# Nanobody mutations at the ephrin type-B receptor 3 interface

The target was the ligand-binding domain of ephrin type-B receptor 3 from *Xenopus laevis*.

Target sequence: EETLMDTKWTTSELAWVAYPDSGWEEVSGYDEASNPIRTYQVCNVRDSNQNNWLRTQFIPRQDVQRVYVELKFTVRDCNSLPNLRGSCKETFNFFYYESDSDSASADSPFWMENPYIKVDTIAPDESFSRRDSGRVNTKIRSFGPISRAGFYLAFQDLGACVSLISVRVFFKKCPRTTA

Starting nanobody, numbered sequentially along the chain: EVQLVESGGGLVQPGGSLRLSCAASGFTFDKYPIYWVRQAPGKGLEWVATIGSKGNETYYVDSVKGRFTISRDNAKKSLYLQMNSLRAEDTAVYYCARDDIPDDEVVGFLMFMAYRGQGTLVTVSS

This is the structural model for those sequences.
Amino acid sequence: EETLMDTKWTTSELAWVAYPDSGWEEVSGYDEASNPIRTYQVCNVRDSNQNNWLRTQFIPRQDVQRVYVELKFTVRDCNSLPNLRGSCKETFNFFYYESDSDSASADSPFWMENPYIKVDTIAPDESFSRRDSGRVNTKIRSFGPISRAGFYLAFQDLGACVSLISVRVFFKKCPRTTA
Amino acid sequence: EVQLVESGGGLVQPGGSLRLSCAASGFTFDKYPIYWVRQAPGKGLEWVATIGSKGNETYYVDSVKGRFTISRDNAKKSLYLQMNSLRAEDTAVYYCARDDIPDDEVVGFLMFMAYRGQGTLVTVSS
Repeated sequence: EETLMDTKWTTSELAWVAYPDSGWEEVSGYDEASNPIRTYQVCNVRDSNQNNWLRTQFIPRQDVQRVYVELKFTVRDCNSLPNLRGSCKETFNFFYYESDSDSASADSPFWMENPYIKVDTIAPDESFSRRDSGRVNTKIRSFGPISRAGFYLAFQDLGACVSLISVRVFFKKCPRTTA
Repeated sequence: EVQLVESGGGLVQPGGSLRLSCAASGFTFDKYPIYWVRQAPGKGLEWVATIGSKGNETYYVDSVKGRFTISRDNAKKSLYLQMNSLRAEDTAVYYCARDDIPDDEVVGFLMFMAYRGQGTLVTVSS
């Protein structure tokens, strides 16, 4: 494995782009080992009509064709949340967008599937209680083939209570010795 | 209805002190860890301090250790932040916030901001 980007590498704010600005927020915190981390959170479960997007920085492709993304996150169980008024969700959506340059802005491309390409709907492991030590979820997804100069990752929340703890982007190498 | 109301902000000189208060209502205050976060102009939110539901466990971001003290009075349903030796970089809107989990045992370090107040502005300038 070789890593293209890992949110745990940064010592400064991530400064990703969120739309609308009432949705995803960058929050500094500490992980389970007390290391400082930077997360993105959204929890507008008591409001209706949520469509909250978050886009990473531009990630150069570096000649890889298939990209793997490790997501570490929490999602609160809607039944454990008091005083809900709206439709609460327990998933969020994961997208990518290829580009030949670092040209994306708050207004372009439009915040929607097509031009963003959906990778999957991301859900917590439903076999664990969200109130115990297994609350942090790890999911790995891949996409490809990609061919442009680089790409962005994007995340869409439709009304869940999500903390995106880390994002690690990597590719796999063939083993040199297979005999 | 969960309400958190911050007060006590204002303009102070570097080296000065302020005491922030947070009045809580609409929930069983003594069941929840409560924390302070702040947002400097043009920046993201920064966690500042956490206090456990019983008031015996406290945690601070490194930049405020030794200068800030978080406390709570469960009988008055109030949270406090004593800020001493203030610096220009402490300028921010300060929010008190609560996780949706009513106990200290879960991810006190990765607290989720389920509720927060409207904030109180602290400005540190000469």

All structures and changes in binding described here were computed predictions, and none was checked by experiment.

## The CDR3 loop and the target surface around Ile165

Leu110Ile + Ala114Thr, both in the binder's third complementarity-determining region (CDR3), was predicted to improve binding slightly. Neither original residue had a stable contact with the target. Ile110 rested against target Ile165, a natural pairing of nonpolar side chains, while Thr114 only grazed target Cys43 and Arg46. Either mutation could have contributed, and both were carried forward as the working design.

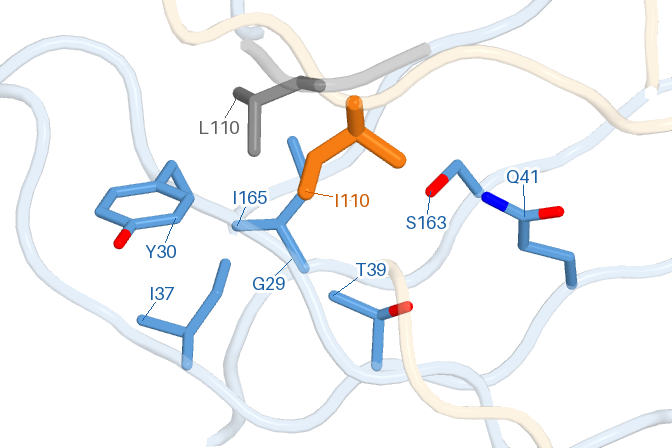
Leu110Ile near target Tyr30, Ser163 and Ile165, with the old side chain gray, the new one orange and target residues blue. Each close-up shows one of several predicted models, with close polar atoms joined by dashes; the text goes by what most predictions agree on, which may be fewer bonds.

With Ile101Leu + Phe109Tyr + Ile110Leu, predicted binding was stronger. Leu101 kept the isoleucine's contact with target Arg130 and also reached target Arg76. Where Phe109 had only brushed target Tyr30, Tyr109 lay against target Tyr30, Asp31, Glu32, Val136 and Ile165 and hydrogen-bonded to that glutamate. Leu110 left target Ile165 for Gly134 and a backbone hydrogen bond to target Arg76. This variant became the working design, though the comparison could not assign credit among its mutations.

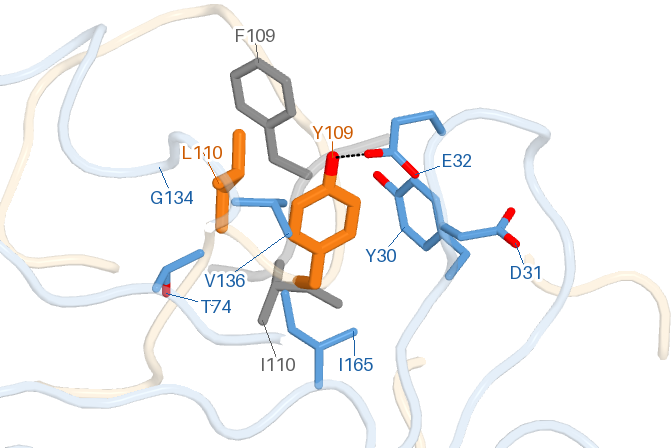
Phe109Tyr + Ile110Leu near target Tyr30, Glu32, Gly134 and Ile165, with the old binder overlaid on the new pose.

Asp100Glu + Leu110Ile + Met113Phe left predicted binding about the same. Glu100 preserved the aspartate's salt bridge to target Arg46 and its contact with target Leu81, and Phe113 met target Val27 as methionine had. Ile110 exchanged target Gly134 for Ile165 but kept the backbone hydrogen bond. Similar chemistry apparently did similar work, and the working design was retained.

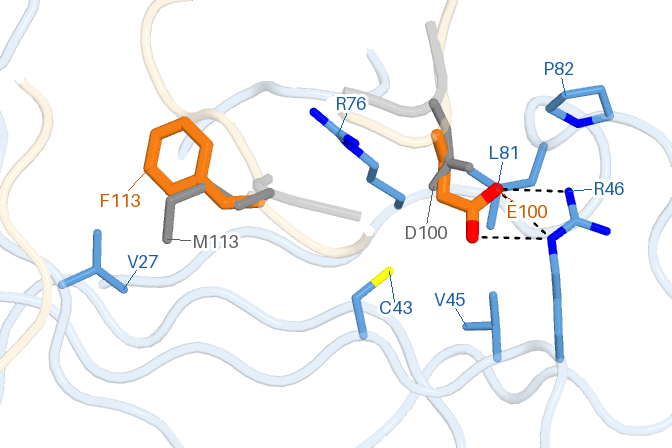
Asp100Glu + Met113Phe with target Val27, Arg46 and Leu81.

Asp100Glu + Leu110Ile probably weakened predicted binding and was not adopted. Glu100 again kept the aspartate's contacts. Ile110 moved from target Gly134 to Gly29, Ser163 and Ile165, this time losing the backbone bond to target Arg76, while binder Tyr109 lost target Tyr30 and Asp31. This suggested that the neighboring positions 109 and 110 influenced each other's fit.

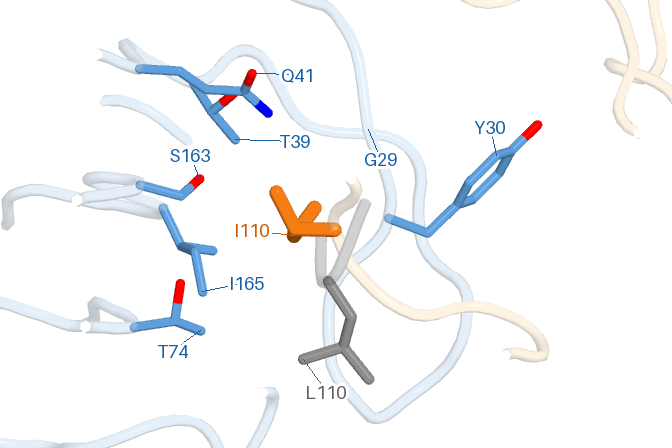
Leu110Ile beside target Gly29, Tyr30, Ser163 and Ile165.

## CDR3 and the target's arginines

Glu105Gln + Leu110Gln made little difference to predicted binding. Gln105 skimmed target Arg131, where glutamate had lacked a regular partner. Gln110 reproduced leucine's contact with target Gly134 and its backbone bond to target Arg76. A backbone bond needs no particular side chain, which may explain why a polar residue was tolerated in this arrangement. Neither mutation was kept.

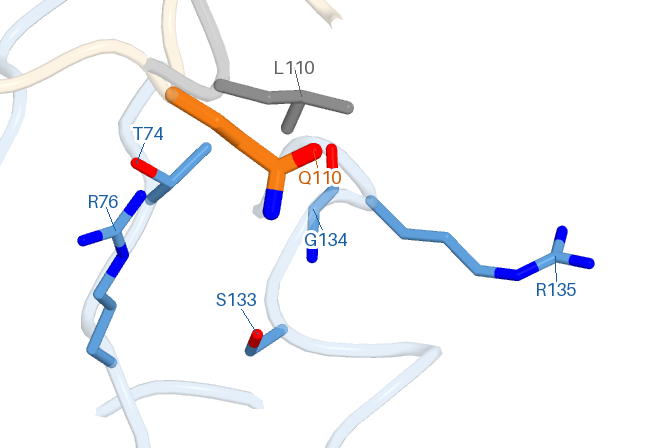
Leu110Gln near target Thr74, Arg76 and Gly134.

For Asp100Glu + Pro102Leu, predicted binding was probably weaker. Glu100 touched target Leu81 and Pro82 but lacked the salt bridge to target Arg46, and Leu102 lost proline's contact with target Arg130. Proline restricts the backbone, so replacing it may have shifted the loop and pulled the acid away from its partner. The variant was set aside.

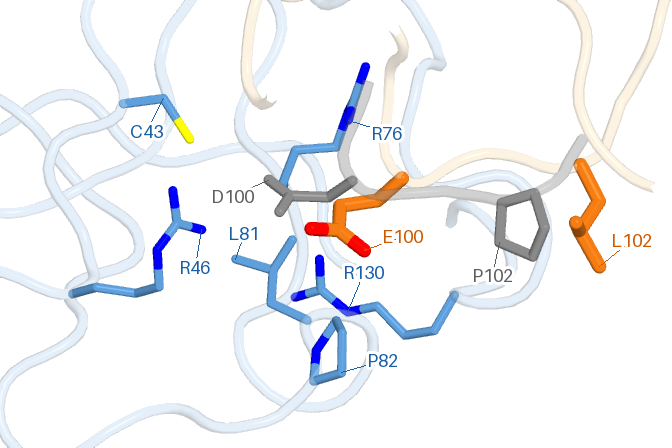
Asp100Glu + Pro102Leu with target Arg46, Leu81, Pro82 and Arg130.

Glu105Tyr + Met111Phe was predicted to bind about as well as the working design. Tyr105 gained a contact with target Arg131, and Phe111 kept methionine's backbone hydrogen bond to target Gln41. Elsewhere, contacts were both gained and lost. The aromatic rings seemed to be accommodated without net benefit and were not carried forward.

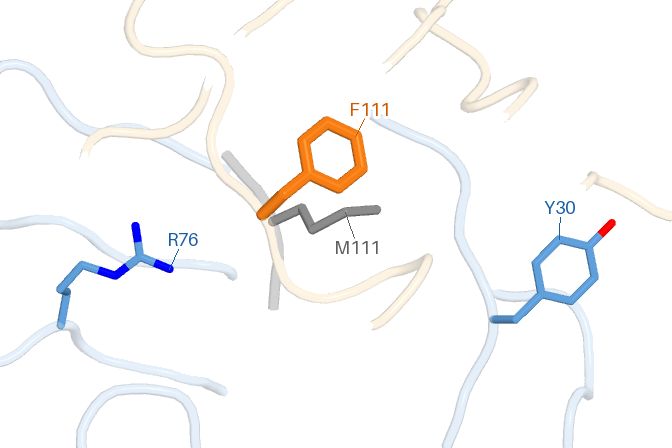
Met111Phe with target Tyr30 and Arg76.

Asp100Glu + Asp103Glu left predicted binding essentially unchanged. The longer acids preserved the existing salt bridges, from binder position 100 to target Arg46 and from position 103 to target Arg131. With the charge pairs intact, the extra methylene groups appeared to matter little. The working design kept its aspartates.

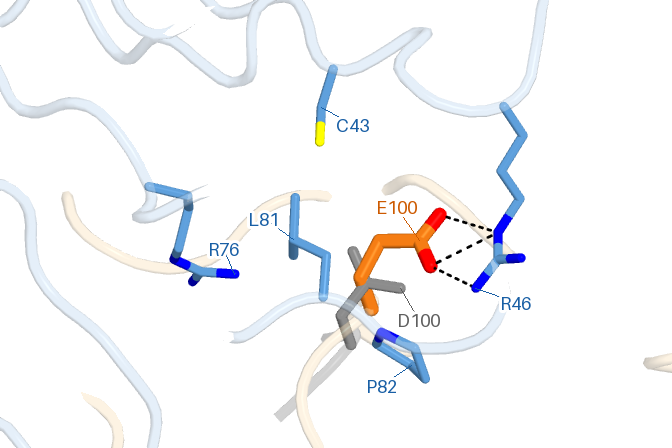
Asp100Glu near target Arg46, Arg76 and Leu81.

## The target's Tyr30 patch and Arg131

Tyr109Phe + Leu110Ile was predicted to improve binding. Lacking the hydroxyl, Phe109 gave up the hydrogen bond to target Glu32, but it retained the ring's other contacts and added target Ile37. Ile110 traded target Gly134 and the backbone bond to target Arg76 for a place against target Ser163 and Ile165. Binder framework residue Asp62 also engaged target Tyr30. A better nonpolar fit plausibly outweighed the lost hydrogen bonds.

This became the working design. It differed from the first variant only by Ile101Leu, which pointed to that mutation as the source of the gain in the second variant.

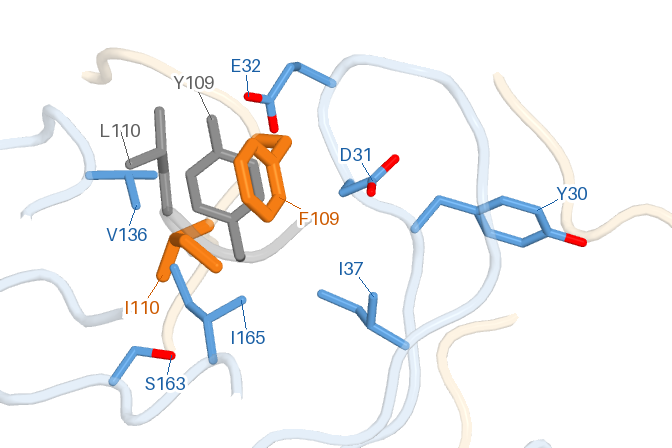
Tyr109Phe + Leu110Ile near target Tyr30, Ile37, Ser163 and Ile165, with the old binder overlaid on the new pose.

Gly55Ser + Val107Asp + Phe109Gly was predicted to impair binding. Binder position 55, in CDR2, had no lasting target contact before or after. Val107 had leaned on target Arg131, whereas Asp107 sat beside target Asp132, bringing negative charges together. Gly109 lost every contact the ring had made. Both repulsion and lost packing were plausible causes, and the variant was dropped.

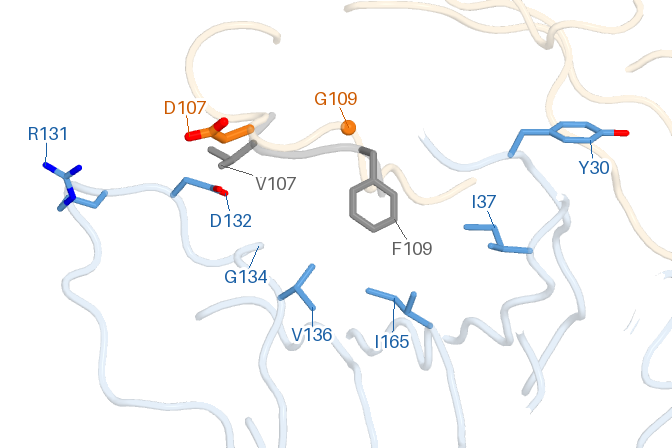
Val107Asp + Phe109Gly with target Tyr30, Ile37, Arg131 and Asp132.

## CDR3 positions facing target Arg46, Arg76 and Arg131

Asp100Gln + Val107Tyr gave weaker predicted binding. Neutral Gln100 still touched target Leu81 but could not form the salt bridge to target Arg46. The bulkier Tyr107 met target Gly134 instead of Arg131, and binder Trp47 and Asp62 lost their hold on target Tyr30. The missing charge may have contributed, though its effect could not be separated from that of the tyrosine. Neither mutation was retained.

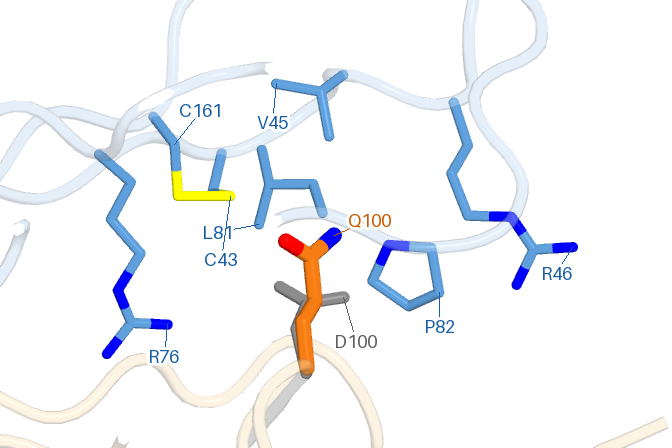
Asp100Gln beside target Arg46, Arg76 and Leu81.

With Val107Gly + Ile110Leu, predicted binding was weaker. Glycine had no side chain to reach target Arg131. Leu110 left target Ser163 and Ile165, returning to target Gly134 and the backbone bond with target Arg76. That bond apparently did not make up for the lost packing or for any flexibility added by glycine, and the working design stood.

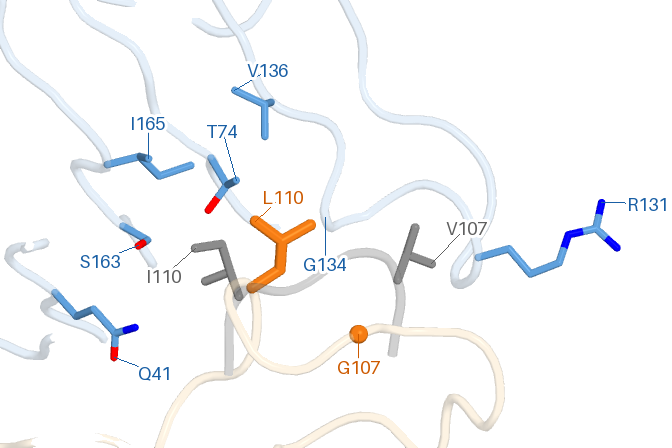
Val107Gly + Ile110Leu with target Arg131, Gly134, Ser163 and Ile165.

Asp99Gln + Asp100Leu was predicted to impair binding severely. Binder Asp99 and Asp100 had formed salt bridges to target Arg76 and Arg46, respectively, and both replacements were uncharged. The variant could not be placed reliably on the target, so its new contacts were unknown. Loss of charge complementarity was a reasonable inference, and both aspartates stayed.

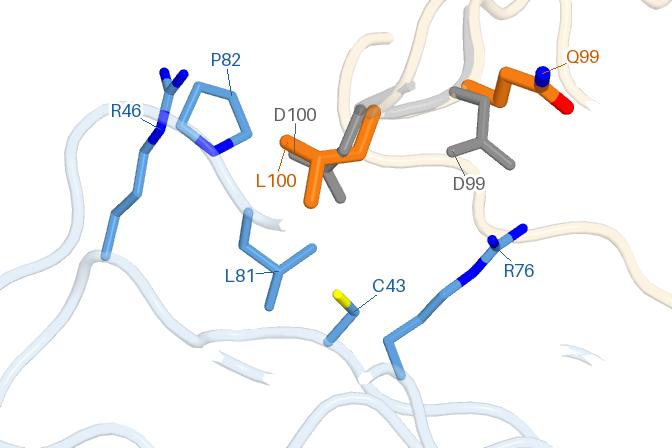
Asp99Gln + Asp100Leu with target Arg46, Arg76 and Leu81.

## Binder position 109 and the surrounding loop

Asp103Glu + Phe109Gly weakened predicted binding and was discarded. Neither acid at position 103 had a persistent target contact in this comparison. Gly109 lost the ring's contacts with target Tyr30, Asp31, Glu32, Ile37, Val136 and Ile165. Since Asp103Glu had been tolerated in an earlier combination, removal of the ring was the likelier cause.

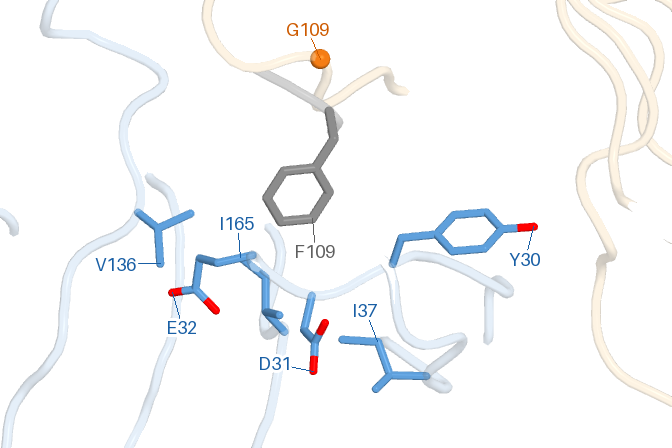
Phe109Gly facing target Tyr30, Ile37, Val136 and Ile165.

For Asp100Tyr + Phe109Val + Met113Ile, predicted binding was far weaker. Tyr100 spread across target Cys43, Val45, Arg46, Leu81 and Pro82 and hydrogen-bonded to that cysteine's backbone, but the salt bridge was gone. Of the ring's former partners, the smaller Val109 reached only target Asp31. Ile113 kept methionine's contact with target Val27. The added contacts at position 100 seemingly could not offset the loss of both a charge and the ring at 109, and the variant was rejected.

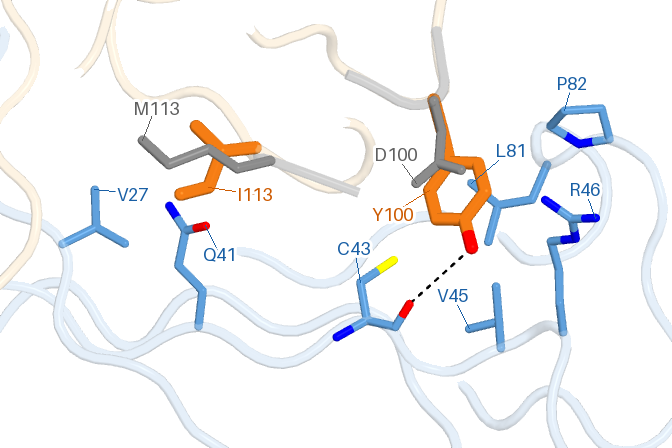
Asp100Tyr + Met113Ile with target Val27, Cys43, Arg46 and Leu81.

Ile34Met + Phe109Tyr + Ile110Leu was predicted to impair binding. Binder position 34, in CDR1, did not engage the target with either residue, although an indirect effect was possible. Tyr109 regained the hydrogen bond to target Glu32 but lost target Val136. Leu110 kept target Ile165, exchanged target Ser163 for Thr74 and Val136, and bonded through its backbone to target Arg76. These contacts did not clearly explain the decline, but it agreed with the earlier preference for Phe109 with Ile110. The working design was unchanged.

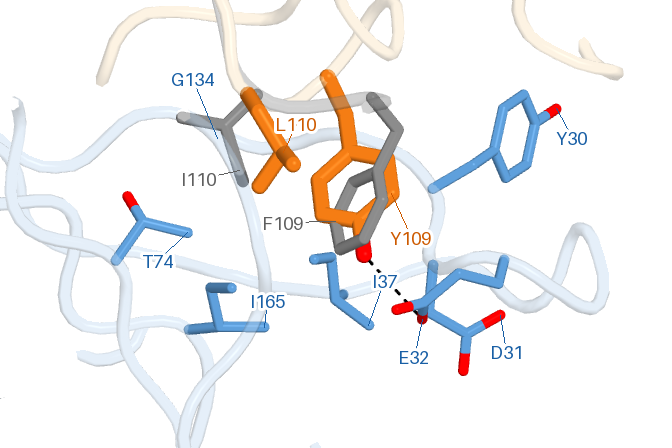
Phe109Tyr + Ile110Leu near target Tyr30, Glu32, Thr74 and Ile165.

Pro102Leu + Val107Gly + Phe109Tyr made predicted binding much weaker. Position 102 had no consistent partner before or after, Gly107 lost target Arg131, and Tyr109 kept only target Asp31, Ile37 and Ile165. In the binder framework, Leu45 lost its backbone pairing with target Glu26 and its contact with target Val27. Removing a proline while adding a glycine may have loosened CDR3 enough to disturb the wider interface. These mutations were not kept.

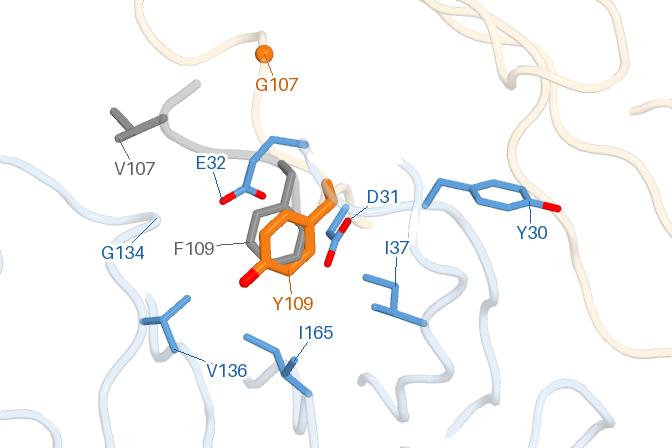
Val107Gly + Phe109Tyr with target Tyr30, Asp31, Ile37 and Ile165.

## The interface as a whole

The best design overall came from the Tyr109Phe + Leu110Ile variant. Its net changes from the starting nanobody were Ile101Leu + Leu110Ile + Ala114Thr. Its predicted binding was far stronger than at the start, and its interface was modelled with moderate confidence.

Final sequence: EVQLVESGGGLVQPGGSLRLSCAASGFTFDKYPIYWVRQAPGKGLEWVATIGSKGNETYYVDSVKGRFTISRDNAKKSLYLQMNSLRAEDTAVYYCARDDLPDDEVVGFIMFMTYRGQGTLVTVSS

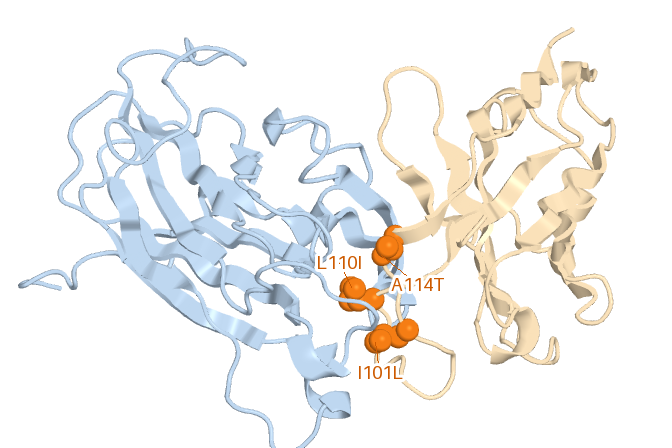
The whole final complex, with the target pale blue, the binder pale orange and the side chains that differ from the start as orange spheres.

The predictions favored a CDR3 that offered negative charge to target Arg76 and Arg46, through binder Asp99 and Asp100. Glutamate was sometimes tolerated at position 100, but no variant carrying it improved on the working design. They also favored nonpolar side chains nearby: Leu101 against target Arg76, Val107 against target Arg131, Phe109 across the patch around target Tyr30, Ile37 and Val136, and Ile110 against target Ser163 and Ile165. Most of these preferences were inferred from combined mutations, and the contribution of Thr114 was never isolated.

Other binder positions supported the modelled interface. Met113 met target Val27, as did its hydrophobic replacements. Phe112 lay against target Gln41, Cys43, Arg76 and Cys161 to Ser163. In the framework, Leu45 and Trp47 paired with the backbone of the target strand bearing Glu26 and Ser28, and Arg116 formed a salt bridge to target Glu25. Phe112 and these framework residues were never varied, so their side-chain requirements remained untested.

The predictions disfavored variants that neutralized the binder's acids at 99 and 100, shrank the residue at 109, or replaced Val107 with glycine, aspartate or tyrosine. Within CDR3, they favored preserving salt bridges and close nonpolar packing over gaining hydrogen bonds at their expense.